A surface that mixes exposed hydrocarbon with charged side chains sets a binder two tasks at once: it must cover the greasy patches without stranding the neighbouring charges away from water. The site studied here, on a putative transcriptional regulator from Armatimonas (possibly a single domain of it), posed that problem across its helices and its C-terminal tail. All structures and binding effects described below were computed, and none was measured.

Target sequence: MNISLDPPTQRRLEALAKKQNRPTEEVAAALMAAALFREPVQDRESELLHVISEGLPETLWARKAELDTRAESATLTPDQYQERLELLTQIERWQVARLEAVVELAQLREETPASVMQTLGILPL

Starting binder: DYLDELEEAARDFVDGNFDDVFEEIFDIVKEDPYLFWLFILLVARRRRRNGEDDDDDDELLLAIDRLYDAVRRVRRRRR

The binder, a 79-residue miniprotein, faced the target with its third and fourth helices. A script chose the mutations, and each mutant was built on and compared with the incumbent, the best design up to that point.

## A44I and Y68H

In the starting binder, A44 on helix 3 rested against target V96, while Y68 on helix 4 only grazed target Q95. The mutant carrying A44I and Y68H was predicted to bind much more weakly. No reliable complex emerged. A β-branched isoleucine may have fitted poorly in the helix beside V96, but its effect could not be separated from that of the histidine.

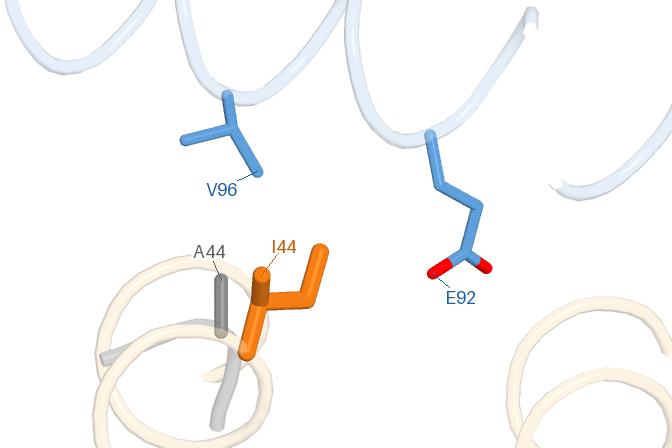
A44I near target E92 and V96, with the old side chain in gray, the new one in orange and target residues in blue. The close-ups each come from a single predicted structure, whose polar contacts are dashed; the text follows the consensus of the predictions, so the two can differ.

## L41F and D65S

L41F replaced a helix 3 leucine lying against target E100. D65S replaced a helix 4 aspartate that formed salt bridges with target K64 and R84 and touched L88, although it also sat near the like-charged target D68. Predicted binding fell steeply, and the mutant could not be placed with confidence. Serine cannot make salt bridges and phenylalanine needs more room than leucine, so either could have been responsible.

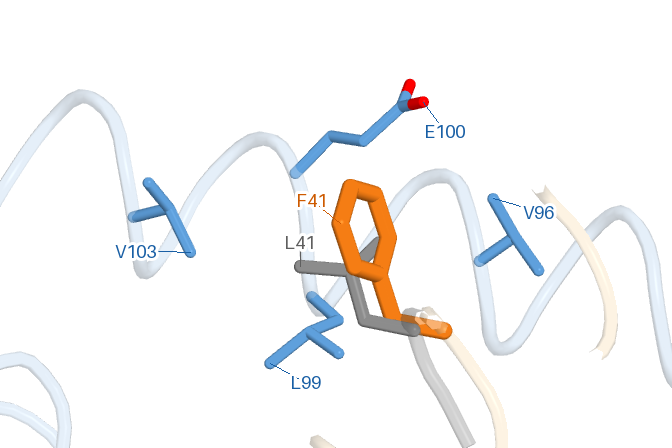
L41F with target V96, L99, E100 and V103.

## R48A

Binder R48, on helix 3, had no persistent contact with the target when it was changed to alanine. The mutant was predicted to bind more weakly. Alanine made no steady contact either, and farther away binder R75 lost its hold on target L125. The local contacts did not explain the result, though removing a positive charge near acidic target residues may have mattered.

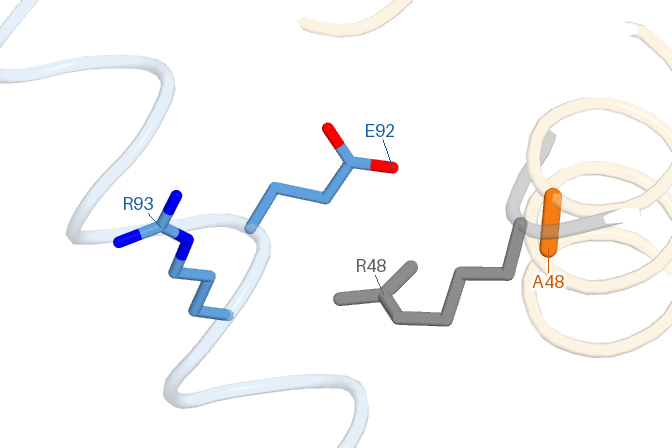
R48A with target E92 and R93.

## W37V and A44S

The indole of binder W37, on helix 3, spanned target Q95, L99, M117 and L125. W37V was combined with A44S, at the alanine facing target V96. Much weaker binding was predicted, with no dependable arrangement of the two chains. Valine offered less nonpolar surface and serine brought a hydroxyl to a hydrophobic contact, but neither was tested alone.

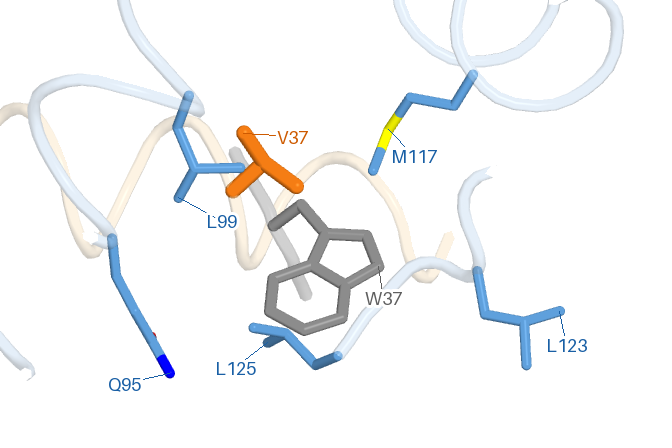
W37V with target Q95, L99, M117, L123 and L125.

## A44L

A44L, by itself, lengthened the side chain touching target V96. This mutant was predicted to bind far more weakly than the incumbent. The leucine reached target E92 as well as V96, and binder F36 and L61 picked up target P124 and L88, respectively. However, binder W37 parted from target L125, and binder L41 from target E100. The leucine seemed to have shifted the helix, gaining local packing at the expense of contacts elsewhere.

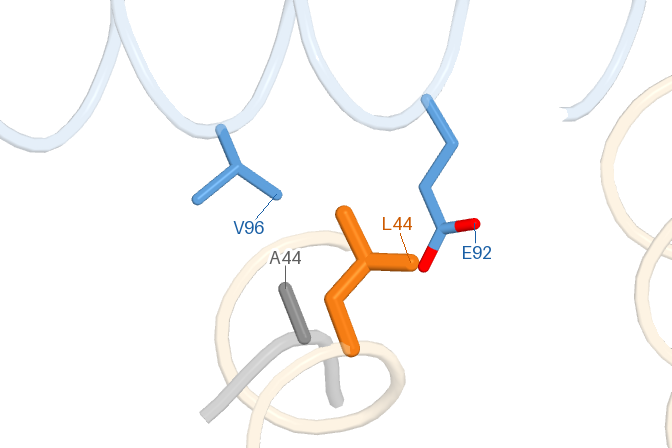
A44L with target E92 and V96.

## Y34I and L61Y

Binder Y34, on helix 3, covered target A114, M117 and P124, and binder L61, on helix 4, lay against target T89 and E92. Together, Y34I and L61Y greatly weakened predicted binding and left the binding mode uncertain. Loss of a flat ring at one position and crowding by a new ring at the other were both plausible causes.

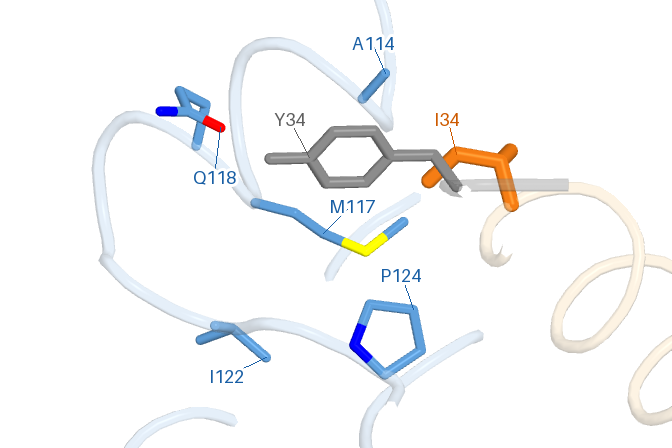
Y34I with target A114, M117, Q118, I122 and P124.

## A44Q

A44Q put a flexible, polar side chain in place of the methyl group beside target V96. The prediction was for weaker binding. Glutamine kept the V96 contact and formed a hydrogen bond to target E92, but binder W37 again lost target L125. As with leucine, a local gain appeared to disturb packing farther along the helix.

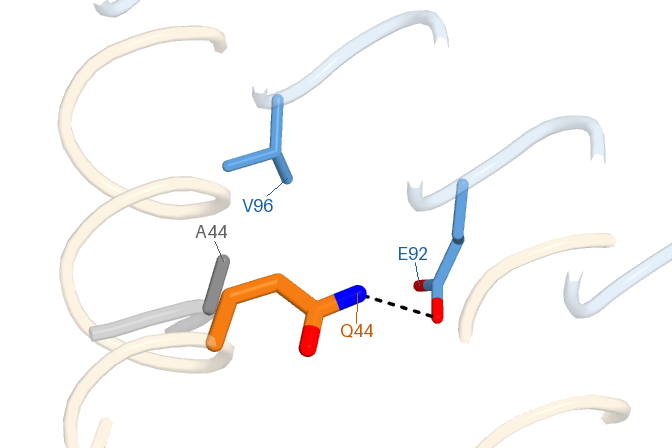
A44Q with target E92 and V96.

## E52Q and D65G

E52Q neutralized a binder loop residue that had no lasting target contact, while D65G removed the side chain bridging target K64 and R84. The pair was predicted to bind much more weakly, and no trustworthy complex was obtained. D65G was the likelier cause, since glycine both abolishes the salt bridges and tends to destabilize helices, although the pairing left this unproven.

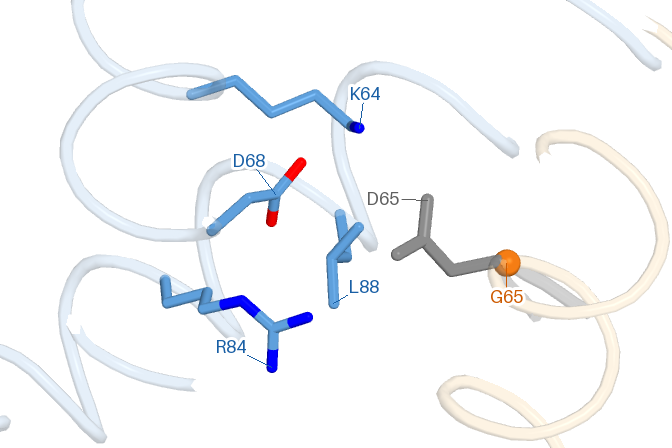
D65G with target K64, D68, R84 and L88.

## P33Y

Binder P33, at the start of helix 3, nestled against P124 and L125 in the target's tail. With tyrosine there, the mutant was predicted to bind more weakly. Y33 retained only P124, and binder V71 and R75 also lost L125. The compact proline ring may have helped to set the local geometry needed to hold the tail.

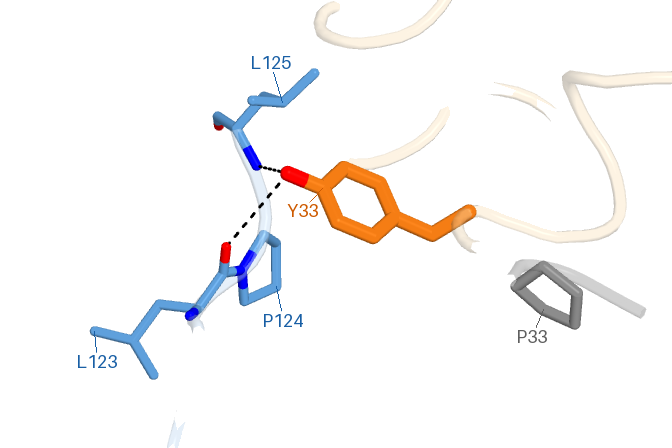
P33Y with target L123, P124 and L125.

## Y34F and F36I

Y34F removed the hydroxyl from the ring covering target A114, M117 and P124, and F36I replaced the helix 3 phenylalanine touching target L125. Predicted binding weakened. F34 kept A114 and M117 but lost P124, which I36 contacted in place of L125. Binder W37 gained target R98 and I122, while both it and binder R75 let go of L125. This rearrangement around the tail was apparently unfavorable, though it could not be assigned to either mutation.

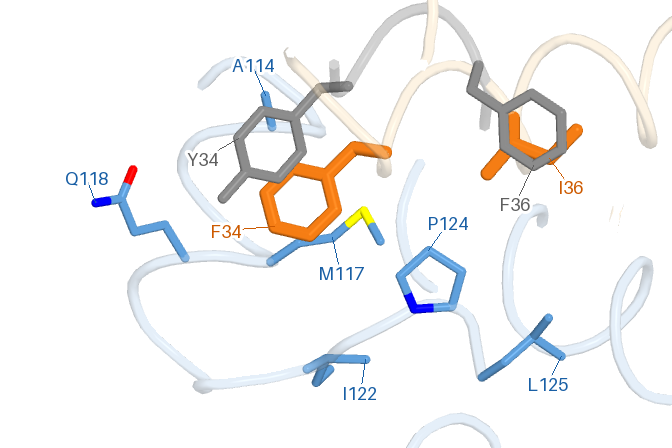
Y34F and F36I with target A114, M117, Q118, I122, P124 and L125.

## W37P and Y68R

W37P replaced the tryptophan spanning target Q95, L99, M117 and L125, and Y68R replaced the tyrosine that brushed target Q95. This mutant was predicted to bind more tightly and became the incumbent. P37 fitted against target L99, M117 and P124, and R68 formed a salt bridge with target E92. Binder V71 and R75 lost target L125, so losing those contacts was not always decisive. Proline is often tolerated near a helix's N-terminus, and arginine supplied a complementary charge, but their separate contributions remained unknown.

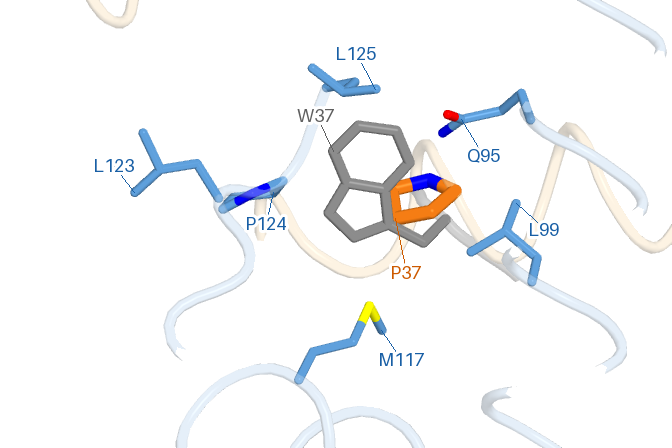
W37P with target Q95, L99, M117, L123, P124 and L125.

## L38M

In the new incumbent, L38 on helix 3 made no consistent target contact. Changing it to methionine gave tighter predicted binding, and the mutation was retained. M38 reached target V103 and P113, and binder V71 regained target L125. The longer, unbranched side chain probably found a nonpolar patch that leucine could not reach.

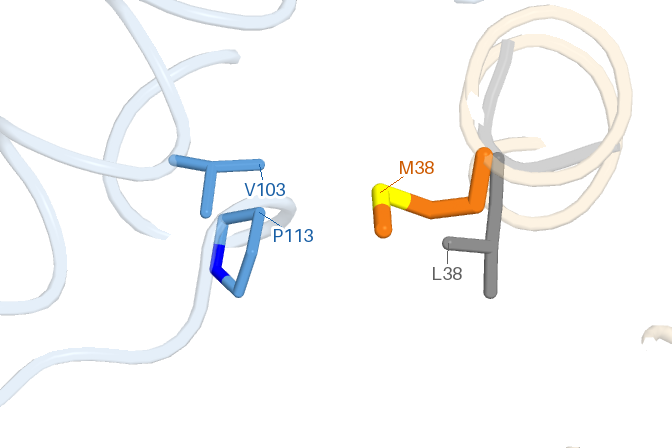
L38M with target V103 and P113.

## L41R

Binder L41, by then touching target L99 as well as E100, was changed to arginine. The mutant was predicted to bind far more weakly, and its position on the target could not be established. Although the nearby E100 might have offered a salt bridge, the result suggested that this position needed nonpolar packing against L99 and tolerated a long, charged group poorly.

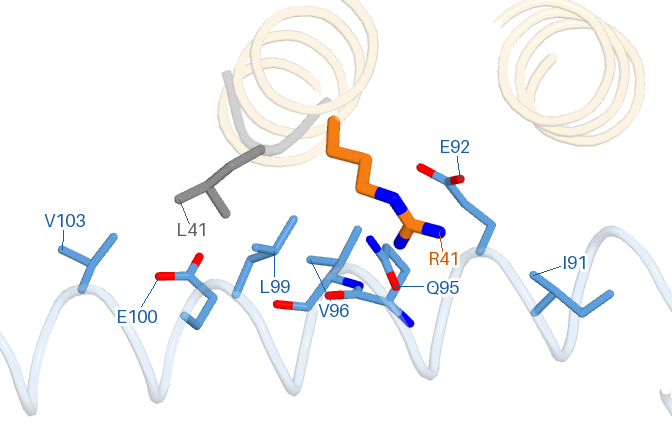
L41R, laid onto the incumbent's pose, with target I91, E92, Q95, V96, L99, E100 and V103.

## L3Q and F26I

L3Q on helix 1 and F26I on helix 2 altered binder residues that had no steady contact with the target. The mutant was predicted to bind more tightly, and both mutations were carried forward. Neither new side chain engaged the target, so the contacts offered no explanation. An effect on the binder's own fold was possible.

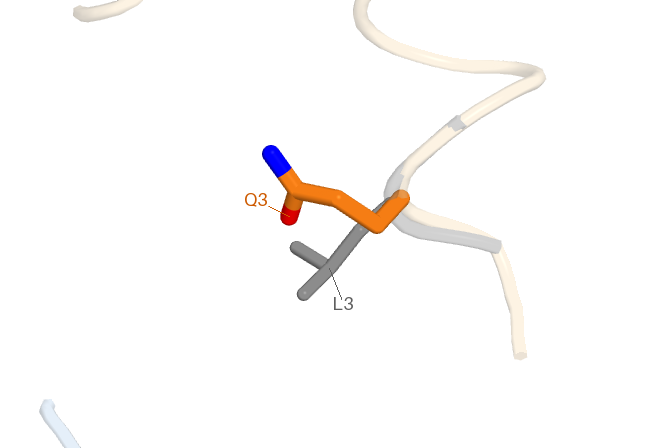
L3Q, with no target residue close enough to be drawn.

## A44Y

A44Y introduced an aromatic ring at the alanine facing target V96. Predicted binding was essentially unchanged, and the incumbent stood. Tyrosine touched target E92 and V96, while binder I64 lost E92, so one contact may simply have replaced another. Size alone therefore could not explain the earlier results at position 44, although the background now differed, notably in lacking W37.

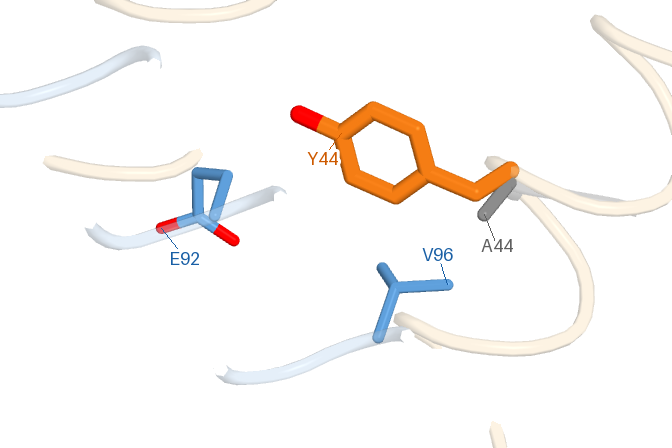
A44Y with target E92 and V96.

## P33A and R48M

At this stage binder P33 touched target P124, and binder R48 formed a salt bridge with target E100. Weaker binding was predicted for the combination of P33A and R48M. A33 still met P124, whereas M48 had no stable partner. The lost salt bridge was the most visible cause, but both positions had also been sensitive to single mutations.

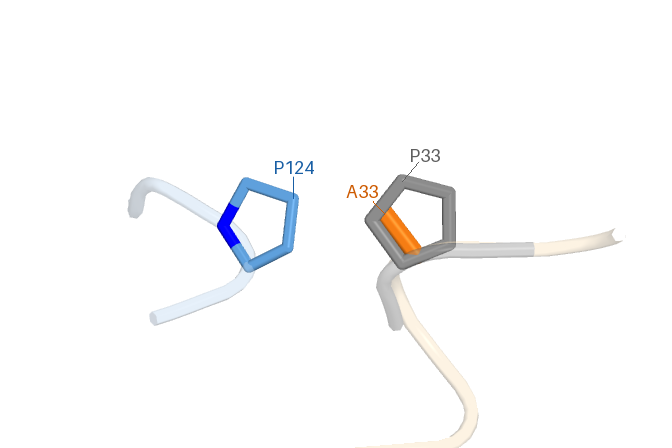
P33A with target P124.

## R75L

Binder R75, on helix 4, lay against target P124 and donated a hydrogen bond to its backbone. The R75L mutant was predicted to bind more tightly and replaced the incumbent. Leucine gave up the hydrogen bond but packed against both P124 and L125. Covering these nonpolar side chains was probably worth more than a hydrogen bond exposed to competition from water.

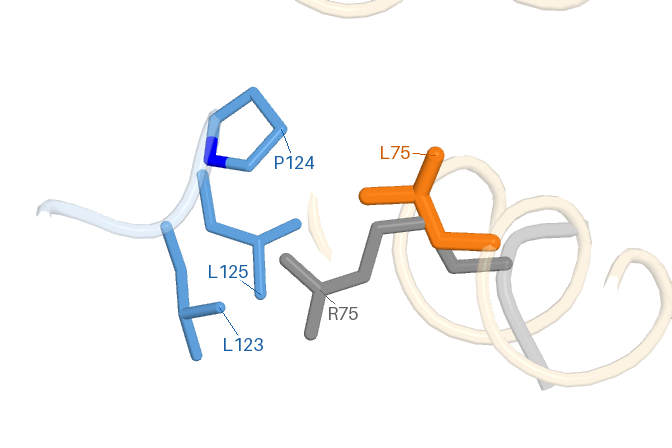
R75L with target L123, P124 and L125.

## The resulting design and the target's preferences

The best design carried L3Q, F26I, W37P, L38M, Y68R and R75L. It was predicted to bind much more tightly than the starting binder, with a confidently modelled interface.

Final binder: DYQDELEEAARDFVDGNFDDVFEEIIDIVKEDPYLFPMFILLVARRRRRNGEDDDDDDELLLAIDRLRDAVRRVLRRRR

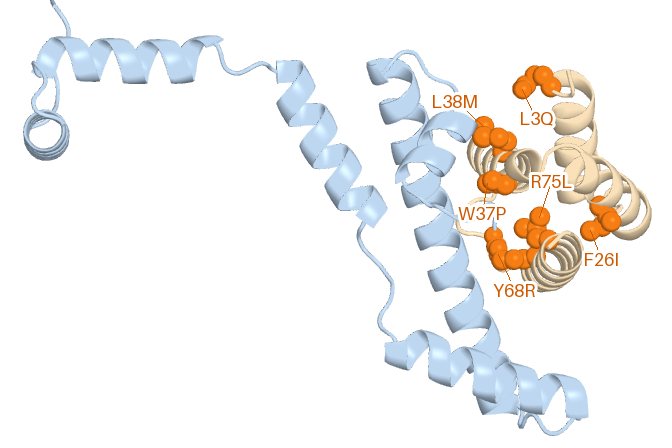
The final complex, with the target in pale blue, the binder in pale orange and side chains that differ from the start as orange spheres.

The predictions favored nonpolar coverage of the target's tail and the adjoining helical surface. Binder P33, Y34, F36, P37, V71 and L75 surrounded target P124 and L125, with Y34 and P37 also covering target M117. A flexible methionine at binder position 38 reached target P113, and binder I40 and L41 covered target L99. Farther along, binder A44 met target V96, and binder L61 and L62 lay against target L88 and L85, respectively.

Around this packing, the favored design matched the target's charges: arginines at binder positions 45 and 48 for target E100, arginine at 68 for target E92, aspartate at 54 for target R93, and aspartate at 65 for target K64 and R84. Of these positions, only 48 was tested alone, and several nonpolar contacts were never varied.

The predictions argued against arginine at binder position 41, tyrosine at 33 and removal of the charge at 48. They also disfavored replacing Y34 or D65, though only in paired mutations. At position 44 nothing tried improved on alanine: tyrosine was tolerated in a later background, whereas leucine and glutamine added contacts yet weakened predicted binding.